The starting design is a 68-residue minibinder that rests two helices against a DUF538 family protein from flowering plants (Mesangiospermae), mostly on the target's loops.

Target sequence, possibly one domain of the protein: MSSKSFDNKETRNPSSMAEKEGIVKKGHDEGLKMAISLLEEFGLPLGLLPLEDVIEVGFVRNSGYMWIRQKKKVEHNFKMISKLVSYDPEITGFVSKNLIKKLKGIKAKELMLWPPVSEIIVDNPPTGKIHFKSLAGITKTFPVEAFAAGQ

Starting binder: NLSLEELLELRREAYSIAMEKAIKYEEVKKEAKETGSEELKEEARRLYREIREYSEYLEKLEEMIQAQ

Co-folded model of the target and the binder:
Amino acid sequence: MSSKSFDNKETRNPSSMAEKEGIVKKGHDEGLKMAISLLEEFGLPLGLLPLEDVIEVGFVRNSGYMWIRQKKKVEHNFKMISKLVSYDPEITGFVSKNLIKKLKGIKAKELMLWPPVSEIIVDNPPTGKIHFKSLAGITKTFPVEAFAAGQ
Amino acid sequence: NLSLEELLELRREAYSIAMEKAIKYEEVKKEAKETGSEELKEEARRLYREIREYSEYLEKLEEMIQAQ
Repeated sequence: MSSKSFDNKETRNPSSMAEKEGIVKKGHDEGLKMAISLLEEFGLPLGLLPLEDVIEVGFVRNSGYMWIRQKKKVEHNFKMISKLVSYDPEITGFVSKNLIKKLKGIKAKELMLWPPVSEIIVDNPPTGKIHFKSLAGITKTFPVEAFAAGQ
Repeated sequence: NLSLEELLELRREAYSIAMEKAIKYEEVKKEAKETGSEELKEEARRLYREIREYSEYLEKLEEMIQAQ
């Protein structure tokens, strides 16, 4: 008996198998273009991922699994809402319409704390609001415009 | 000798507690400013110190998680 919970052996580890089965774009221009294309397709704000020096971006359409590799951690201030958000060298999550879940590699600063963001949700039908759910289950709500391209 | 799973659960618990205190801190700080209450100012300072202690604990916990 090896393991029972989180049955990785039986369900295949998504990150390792998805990288072999996904569509991958390498380099900054192609990787960034793919990341923005995914945001647009799934109804997420185009400024949500302010990536720098992208190494690769990958996506598996069947599962929605996305991964991003960039050279170093990026910290970005969303000026409309004065919120500092960090983007790790490796970011992963499952993307679907108006939603990223099981998100890893993004943290949103609260006071002196950097709670990891586990889900990002855009209301559908639209209300103009986007929700960031932290690993601890606390949800923060912002105007979608705060994450528009160029912000 | 905690497992990765145990470390992740400790991190989640610590963030939950610290984030509740951060919410409370903002409420108390706002009321202290509006009322001038020294009692509320002291409560805000206590909350800020507690949150700082959690921040330091969480930094150490993150190092342990990354070492796995």

On helix 1, the binder's Tyr15 lies against the target's Trp114, Pro115 and Pro116 and hydrogen bonds to the Trp114 backbone. Ala18 meets target Leu113, Met19 spans target Glu110, Leu113, Pro115 and Ile138, and Tyr25 touches target Leu111. On helix 2, Tyr48, Ile51 and Arg52 gather around target Met112, and Ser55 hydrogen bonds to its backbone. Throughout, residues numbered above 100 are the target's, and the rest are the binder's.

All the structures and effects on binding described here are computed predictions, not laboratory measurements. Each mutant is made from the best design so far and compared with it.

## Mutant 1: R12K+Y15Q

What happens when helix 1 trades an arginine for lysine and a tyrosine for glutamine? The modelled interface deteriorates sharply, and the binder can no longer be placed reliably. Arg12 only grazed target Leu135 and Ala136, whereas Tyr15 covered Trp114 and the prolines beside it. Aromatic rings pair well with proline, so losing the ring is a plausible cause, though either swap could contribute.

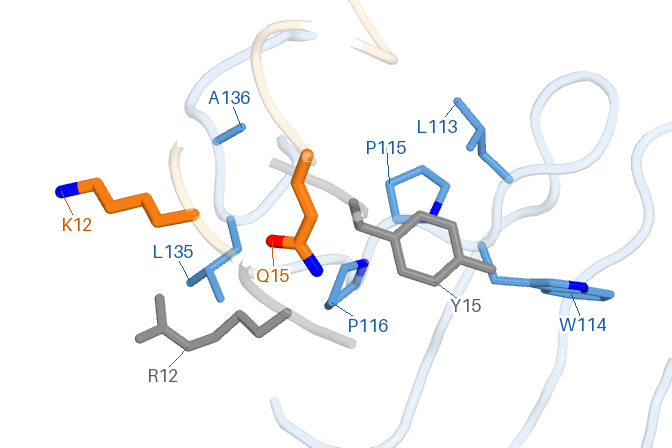
R12K+Y15Q, with old side chains in gray, new ones in orange, and target Leu113 to Pro116, Leu135 and Ala136 in blue. In every panel, a dashed line is a polar contact in that particular model; a bond that most other predictions lack is treated as absent in the text.

## Mutant 2: Y48M+R52L

How do methionine and leucine fare on helix 2? Predicted affinity is lower. Both new side chains touch target Met112, but Met48 misses Leu111, which the tyrosine reached, and the binder's Ile51 loses Leu111 too. Being hydrophobic is apparently not enough to suit this nonpolar patch.

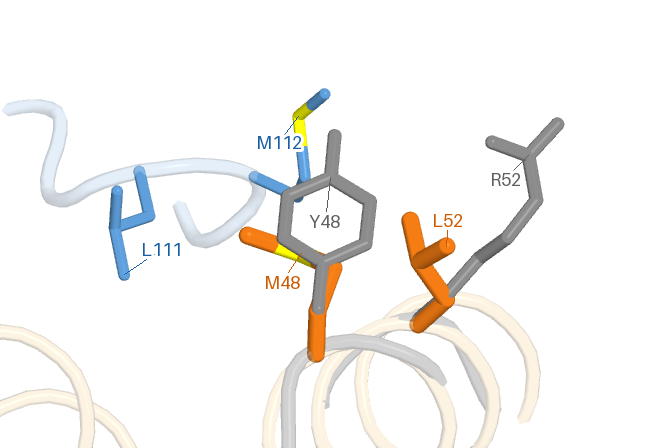
Y48M+R52L beside target Leu111 and Met112.

## Mutant 3: Y15F+E20L

Does it matter if Tyr15 loses its hydroxyl and Glu20 its charge? Predicted affinity hardly moves, and the swaps are not kept. Phe15 still covers target Trp114, Pro115 and Pro116 without the hydrogen bond, suggesting that the ring does most of the work. Glu20 only brushed target Ile138, and Leu20 has no lasting contact.

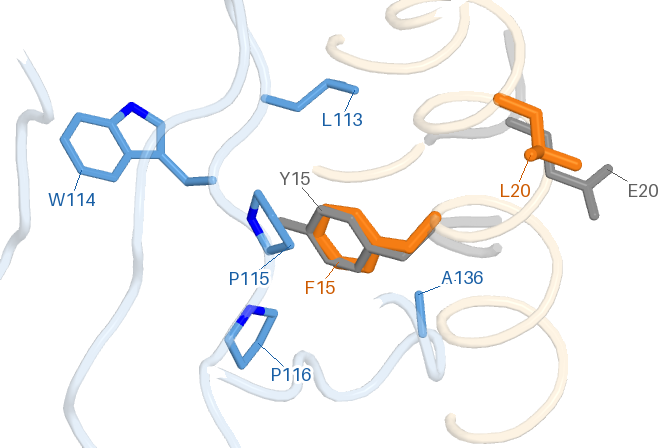
Y15F+E20L with target Leu113 to Pro116 and Ala136.

## Mutant 4: E5D+R52H

What comes of a shorter acid at position 5 and histidine at 52? The modelled interface is about as good as before, so the starting design stays. Neither residue at position 5 engages the target, and His52 takes over the arginine's contact with target Met112. Ser55 loses its hydrogen bond, which therefore looks dispensable.

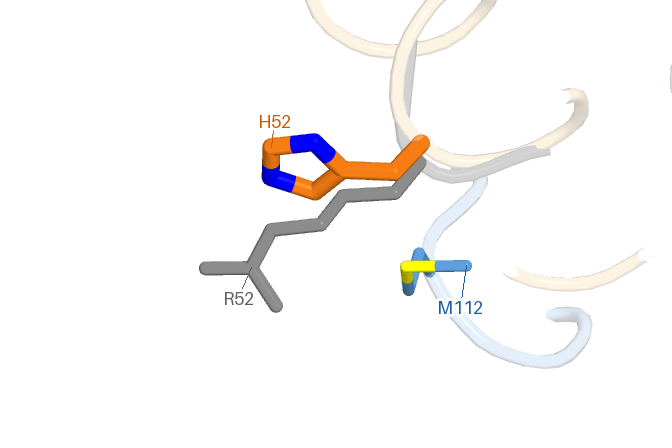
R52H next to target Met112.

## Mutant 5: E5Y+L58D

And if position 5 becomes tyrosine while Leu58, on helix 2, becomes aspartate? The modelled interface deteriorates. Tyr5 finds no stable partner, and Asp58 gives up the leucine's faint contact with target Leu113. The binder shifts: Arg11 and Arg12 settle on target Leu135 and Ala136, while Tyr15 leaves Trp114 and Pro116 for Leu113. A charge near the nonpolar loop may prompt that movement.

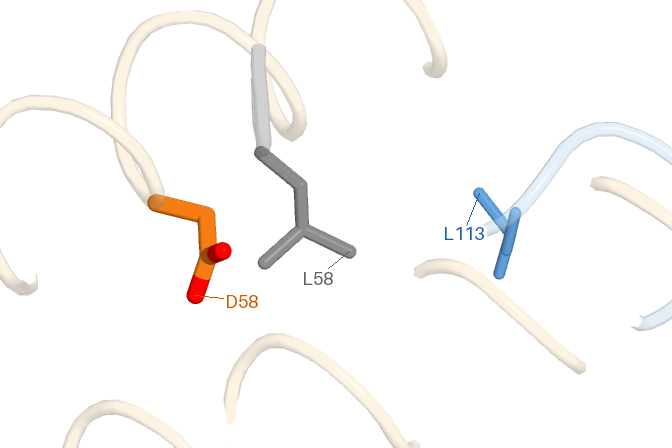
L58D with target Leu113.

## Mutant 6: A18L+Y48R

How does the design respond to leucine at 18 and arginine at 48? Predicted affinity is much lower, with no dependable binding pose. Ala18 sat directly against target Leu113, where leucine may lack room. Arg48, meanwhile, puts a charge where a ring met target Leu111 and Met112. Either swap could be responsible.

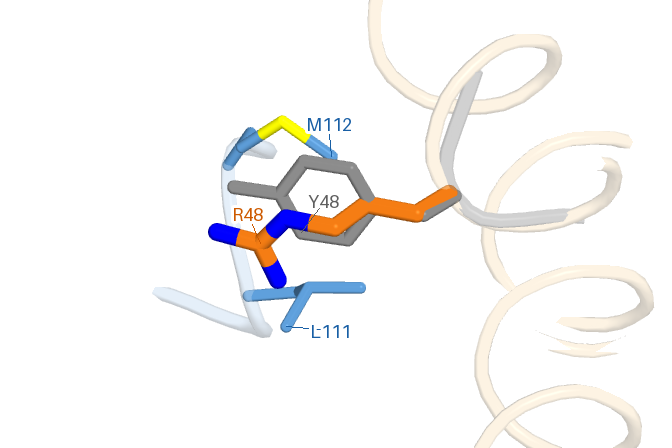
Y48R near target Leu111 and Met112, with the mutant laid onto the earlier design's pose.

## Mutant 7: A18P+Y48F

What about proline and phenylalanine at the same positions? Again the modelled interface deteriorates badly, leaving the binder's placement uncertain. Phe48 retains the ring that lay on target Leu111 and Met112, a mild change. Proline lacks the backbone NH that a helix relies on, so distortion of helix 1 seems the likelier cause.

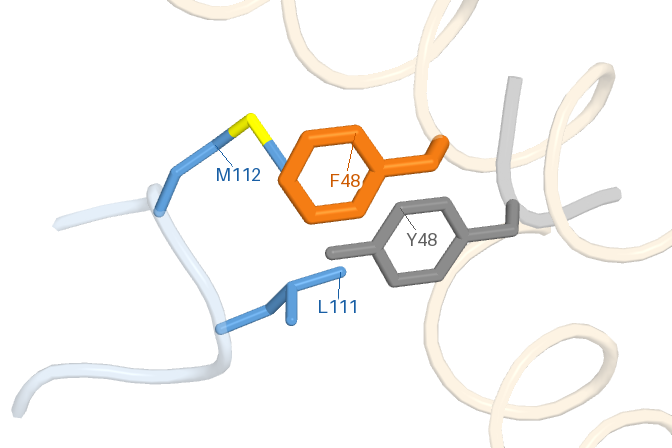
Y48F with target Leu111 and Met112.

## Mutant 8: I23V+S55R

What follows from trimming Ile23 to valine and extending Ser55 to arginine? The result is a far lower predicted affinity. Position 23 stays at the fringe of the site. Arg55 leans on target Leu113 instead of bonding to the Met112 backbone, and target Leu111 loses Tyr25, Tyr48 and Ile51 while gaining Ala22. A long, charged side chain may sit poorly against this loop.

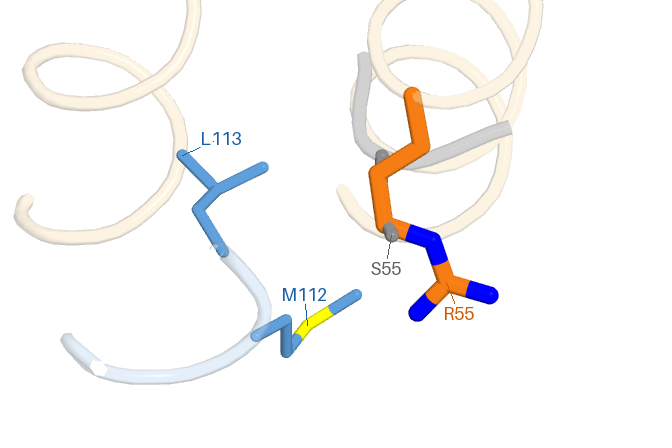
S55R beside target Met112 and Leu113.

## Mutant 9: A18L+Y25W

How does helix 1 do with larger side chains at both 18 and 25? The modelled interface deteriorates severely, and no trustworthy pose emerges. Tryptophan might not fit where Tyr25 met target Leu111. However, A18L has now given this result with different partners, which points toward crowding against target Leu113.

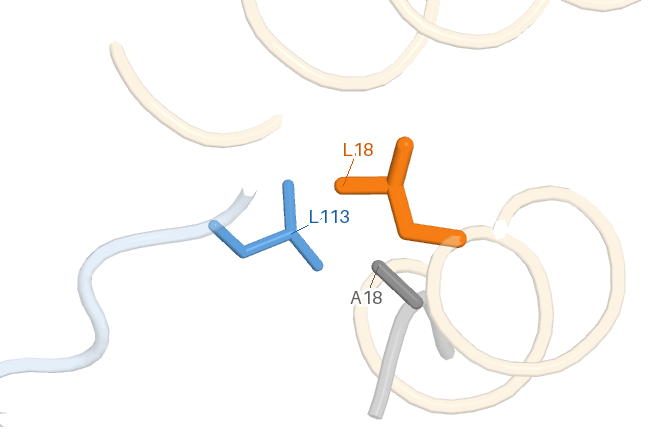
A18L with target Leu113.

## Mutant 10: R12K+R52M

What if one arginine on each helix is replaced, by lysine and methionine respectively? Predicted affinity is far lower. Lys12 still skims target Leu135 but no longer Ala136, and Met52 stays on target Met112. Tyr48 and Ile51 let go of target Leu111 as Ala22 picks it up. These modest changes do not explain so large a drop.

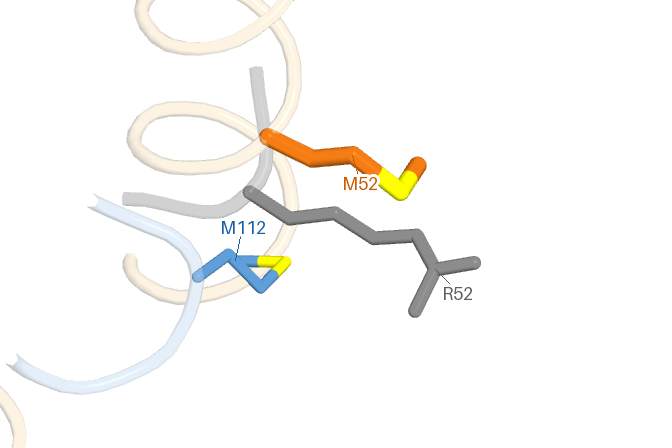
R52M next to target Met112.

## Mutant 11: Y15F+M19L

Do phenylalanine at 15 and leucine at 19 make a difference? Predicted affinity is essentially unchanged, and the starting design remains the best so far. Phe15 again keeps the ring's contacts without the hydrogen bond. Leu19 reaches target Glu110, Leu113, Pro115 and Ile138 just as methionine did, so a nonpolar side chain of similar size appears to serve.

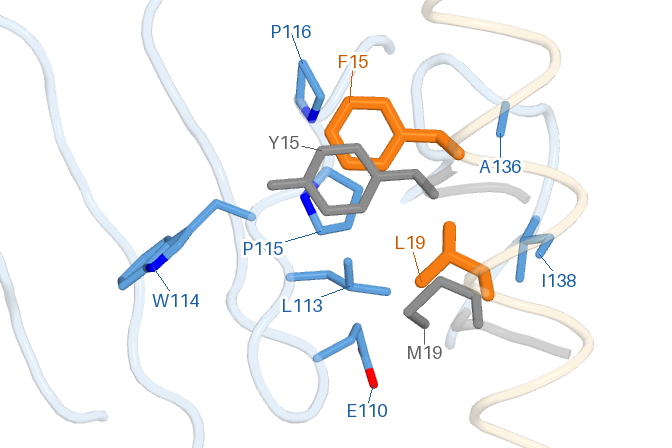
Y15F+M19L among target Glu110, Leu113 to Pro116, Ala136 and Ile138.

## Mutant 12: R52E+S55H

What does reversing the charge at 52 do, alongside histidine at 55? The modelled interface deteriorates greatly. Both new residues contact target Met112, and His55 even preserves the backbone hydrogen bond. Elsewhere, Met19 parts from target Leu113 and Tyr48 from target Leu111, so the pair may disturb the wider fit.

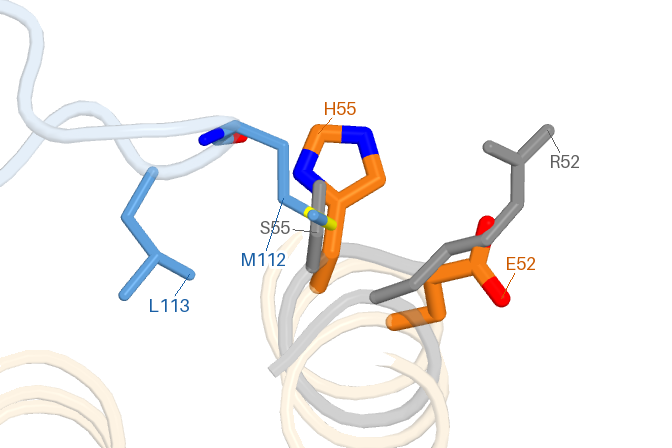
R52E+S55H beside target Met112 and Leu113.

## Mutant 13: R11M+Y25R

What happens when helix 1 takes methionine at 11 and arginine at 25? The modelled interface improves, and both swaps are carried forward. Arg11 scarcely reached target Leu135, but Met11 rests against it, a nonpolar pairing that may explain the gain. Arg25 contacts target Met112, where tyrosine touched Leu111.

Arg12 and Tyr15 also gain target Ala136, and Tyr15 adds Leu113. Met19 loses target Ile138, while Tyr48 and Ile51 lose Leu111, so those contacts seem not to be essential.

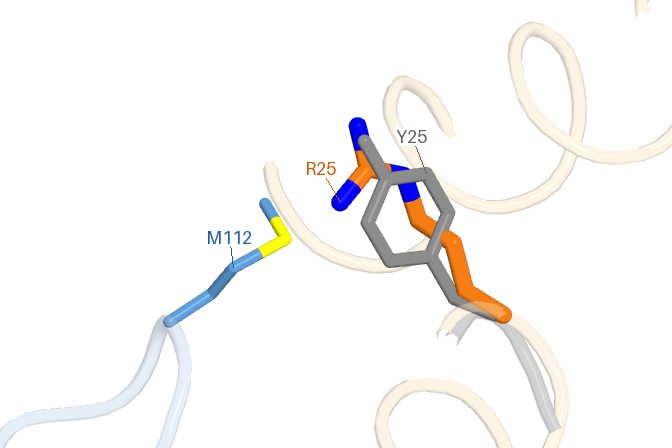
Y25R near target Met112, with the earlier binder laid onto the mutant's pose.

## Mutant 14: A22F+L58F

How does adding a phenylalanine to each helix turn out? Predicted affinity is much lower than for mutant 13. Phe22 extends the alanine's contact with target Leu111 to Met112, and Phe58 covers target Leu113, Pro115 and Pro116. Yet Tyr15 exchanges target Pro115 and Ala136 for Glu110 and Ile138, and Met19 loses Leu113. The new rings may make their contacts by displacing better ones.

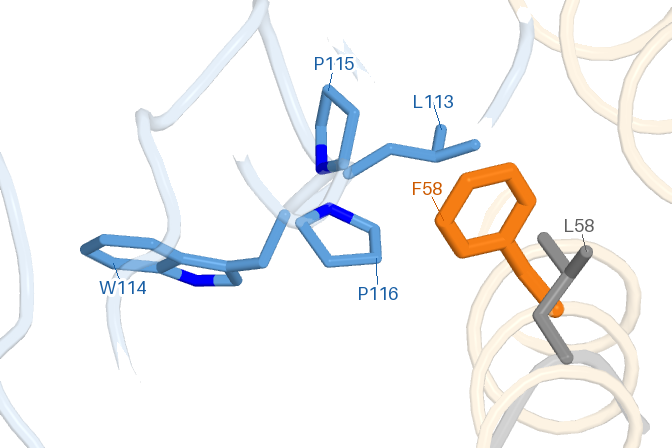
L58F with target Leu113 to Pro116.

## Mutant 15: R25M+S55I

Does making positions 25 and 55 nonpolar change anything? The modelled interface holds roughly level, and neither swap is kept. Met25 touches target Met112 as arginine did, so the charge seems unnecessary. Ile55 sits more fully on target Met112 and Leu113 than serine does in the best design so far, without evident benefit.

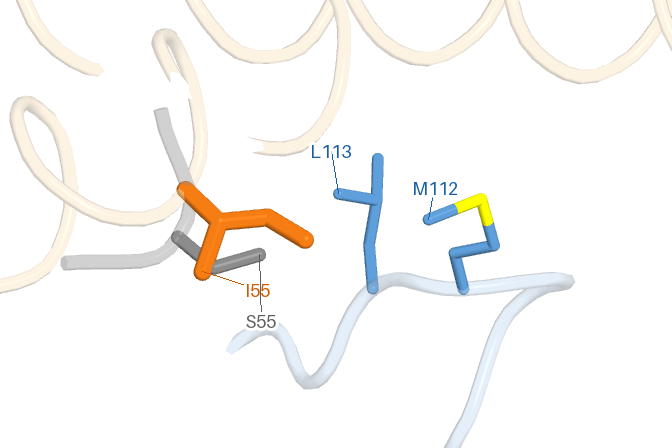
S55I beside target Met112 and Leu113.

## Mutant 16: R12W+A18V

What is the effect of tryptophan at 12 with valine at 18? Predicted affinity falls steeply, and the binder has no reliable pose. Arg12 lay against target Ala136 and Gly137, where a bulky ring may not fit. Valine is larger than alanine and less suited to a helix, so it may also upset the close approach to target Leu113.

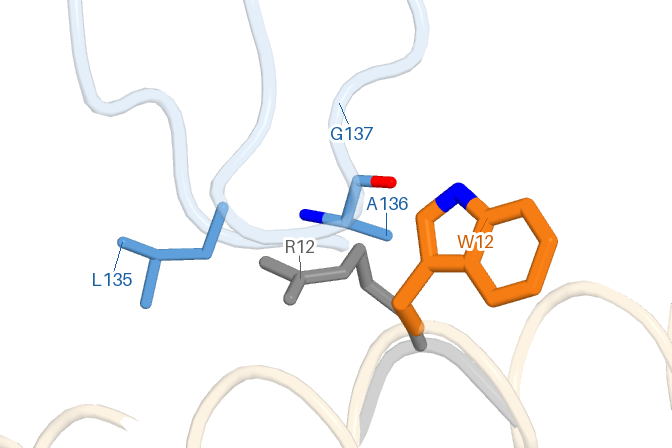
R12W with target Leu135, Ala136 and Gly137.

## Mutant 17: Y15F+R25Y

What if Tyr15 becomes phenylalanine while position 25 returns to tyrosine? Predicted affinity is higher, making this the best design so far. Phe15 gives up the hydrogen bond to target Trp114, keeps Leu113, Pro115 and Ala136, and adds Ile138. Tyr25 stays on target Met112, and Met11 gains Ala136.

A wholly nonpolar ring may suit these surroundings. Since Y15F brought no gain in earlier pairings, though, the benefit could depend on Met11 or come from restoring Tyr25.

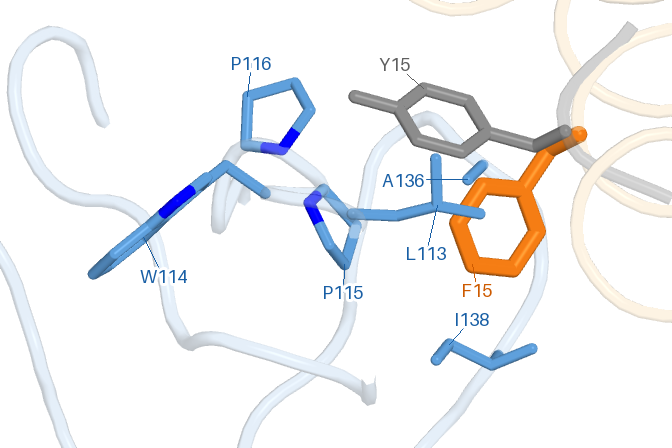
Y15F among target Leu113 to Pro116, Ala136 and Ile138.

## Mutant 18: M11I+M19Y

How do isoleucine and tyrosine compare with the methionines of helix 1? With them, the modelled interface deteriorates. Ile11 holds target Ala136 but loses Leu135, and Tyr19 holds target Leu111 and Leu113 but loses Glu110. Methionine's flexible chain may follow these surfaces better than the stiffer replacements.

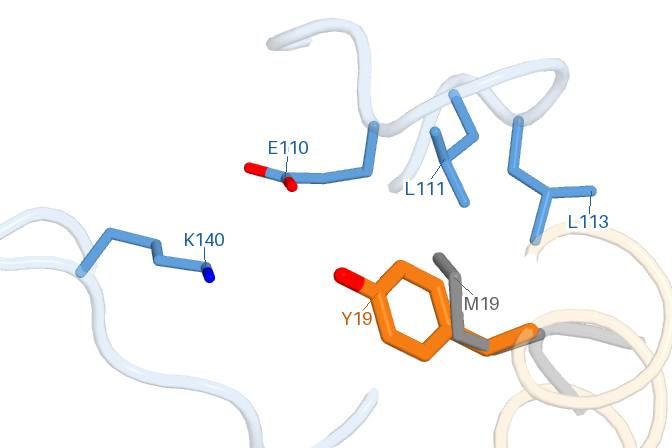
M19Y with target Glu110, Leu111, Leu113 and Lys140.

## Mutant 19: M11H+S55Q

Where do histidine at 11 and glutamine at 55 leave the design? Predicted affinity stays about the same, and the swaps are not adopted. His11 covers target Leu135 and Ala136 as methionine did, so reach may matter more than hydrophobicity. Gln55 hydrogen bonds to the target Met112 backbone, and Ile65 gains Leu135. These gains may offset Arg12 leaving target Ala136 and Gly137, and Glu62 losing a salt bridge to target Lys107.

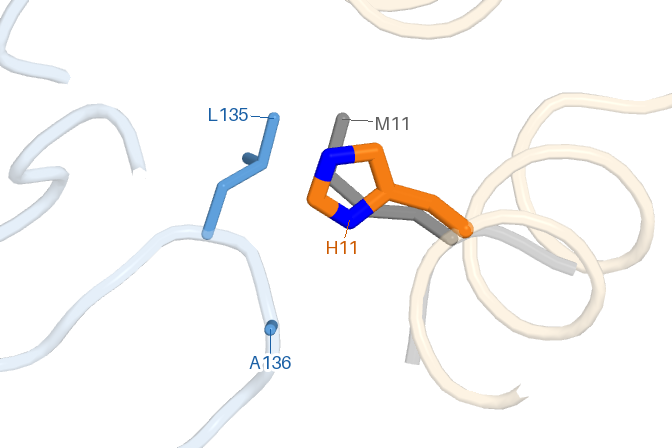
M11H beside target Leu135 and Ala136.

## The design and its target

The best design overall is mutant 17: NLSLEELLELMREAFSIAMEKAIKYEEVKKEAKETGSEELKEEARRLYREIREYSEYLEKLEEMIQAQ

Its predicted affinity is far higher than the starting design's, and its interface is modelled with confidence. Because position 25 returns to tyrosine, the net change is just R11M+Y15F.

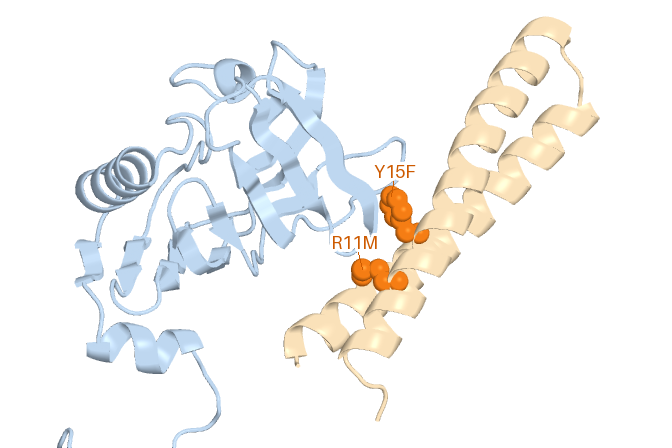
The final complex, with the target in pale blue, the binder in pale orange and side chains that differ from the start as orange spheres.

The predictions favor a mostly nonpolar binder face covering two target loops, Glu110 to Pro116 and Leu135 to Ala136. Since all swaps come in pairs, preferences at single positions are inferences.

Helix 1 carries most of the interface. Position 11 does best with a side chain that reaches target Leu135, such as methionine or histidine. Position 15 calls for an aromatic ring against target Pro115, with no need for a hydroxyl, and position 19 suits methionine or leucine. Alanines at 18 and 22 leave room for target Leu113 and Leu111. Tyr25, Tyr48 and Ile51 surround target Met112, while Glu62 and Gln66 add polar links to target Lys107 and Lys104. Position 55 accepts serine, isoleucine or glutamine.

The predictions argue most strongly against replacing Ala18 or Arg12, as every mutant that does so fares much worse. They also discourage replacing Tyr48, putting arginine or histidine at 55 or aspartate at 58, and adding large rings at 22 and 58 together.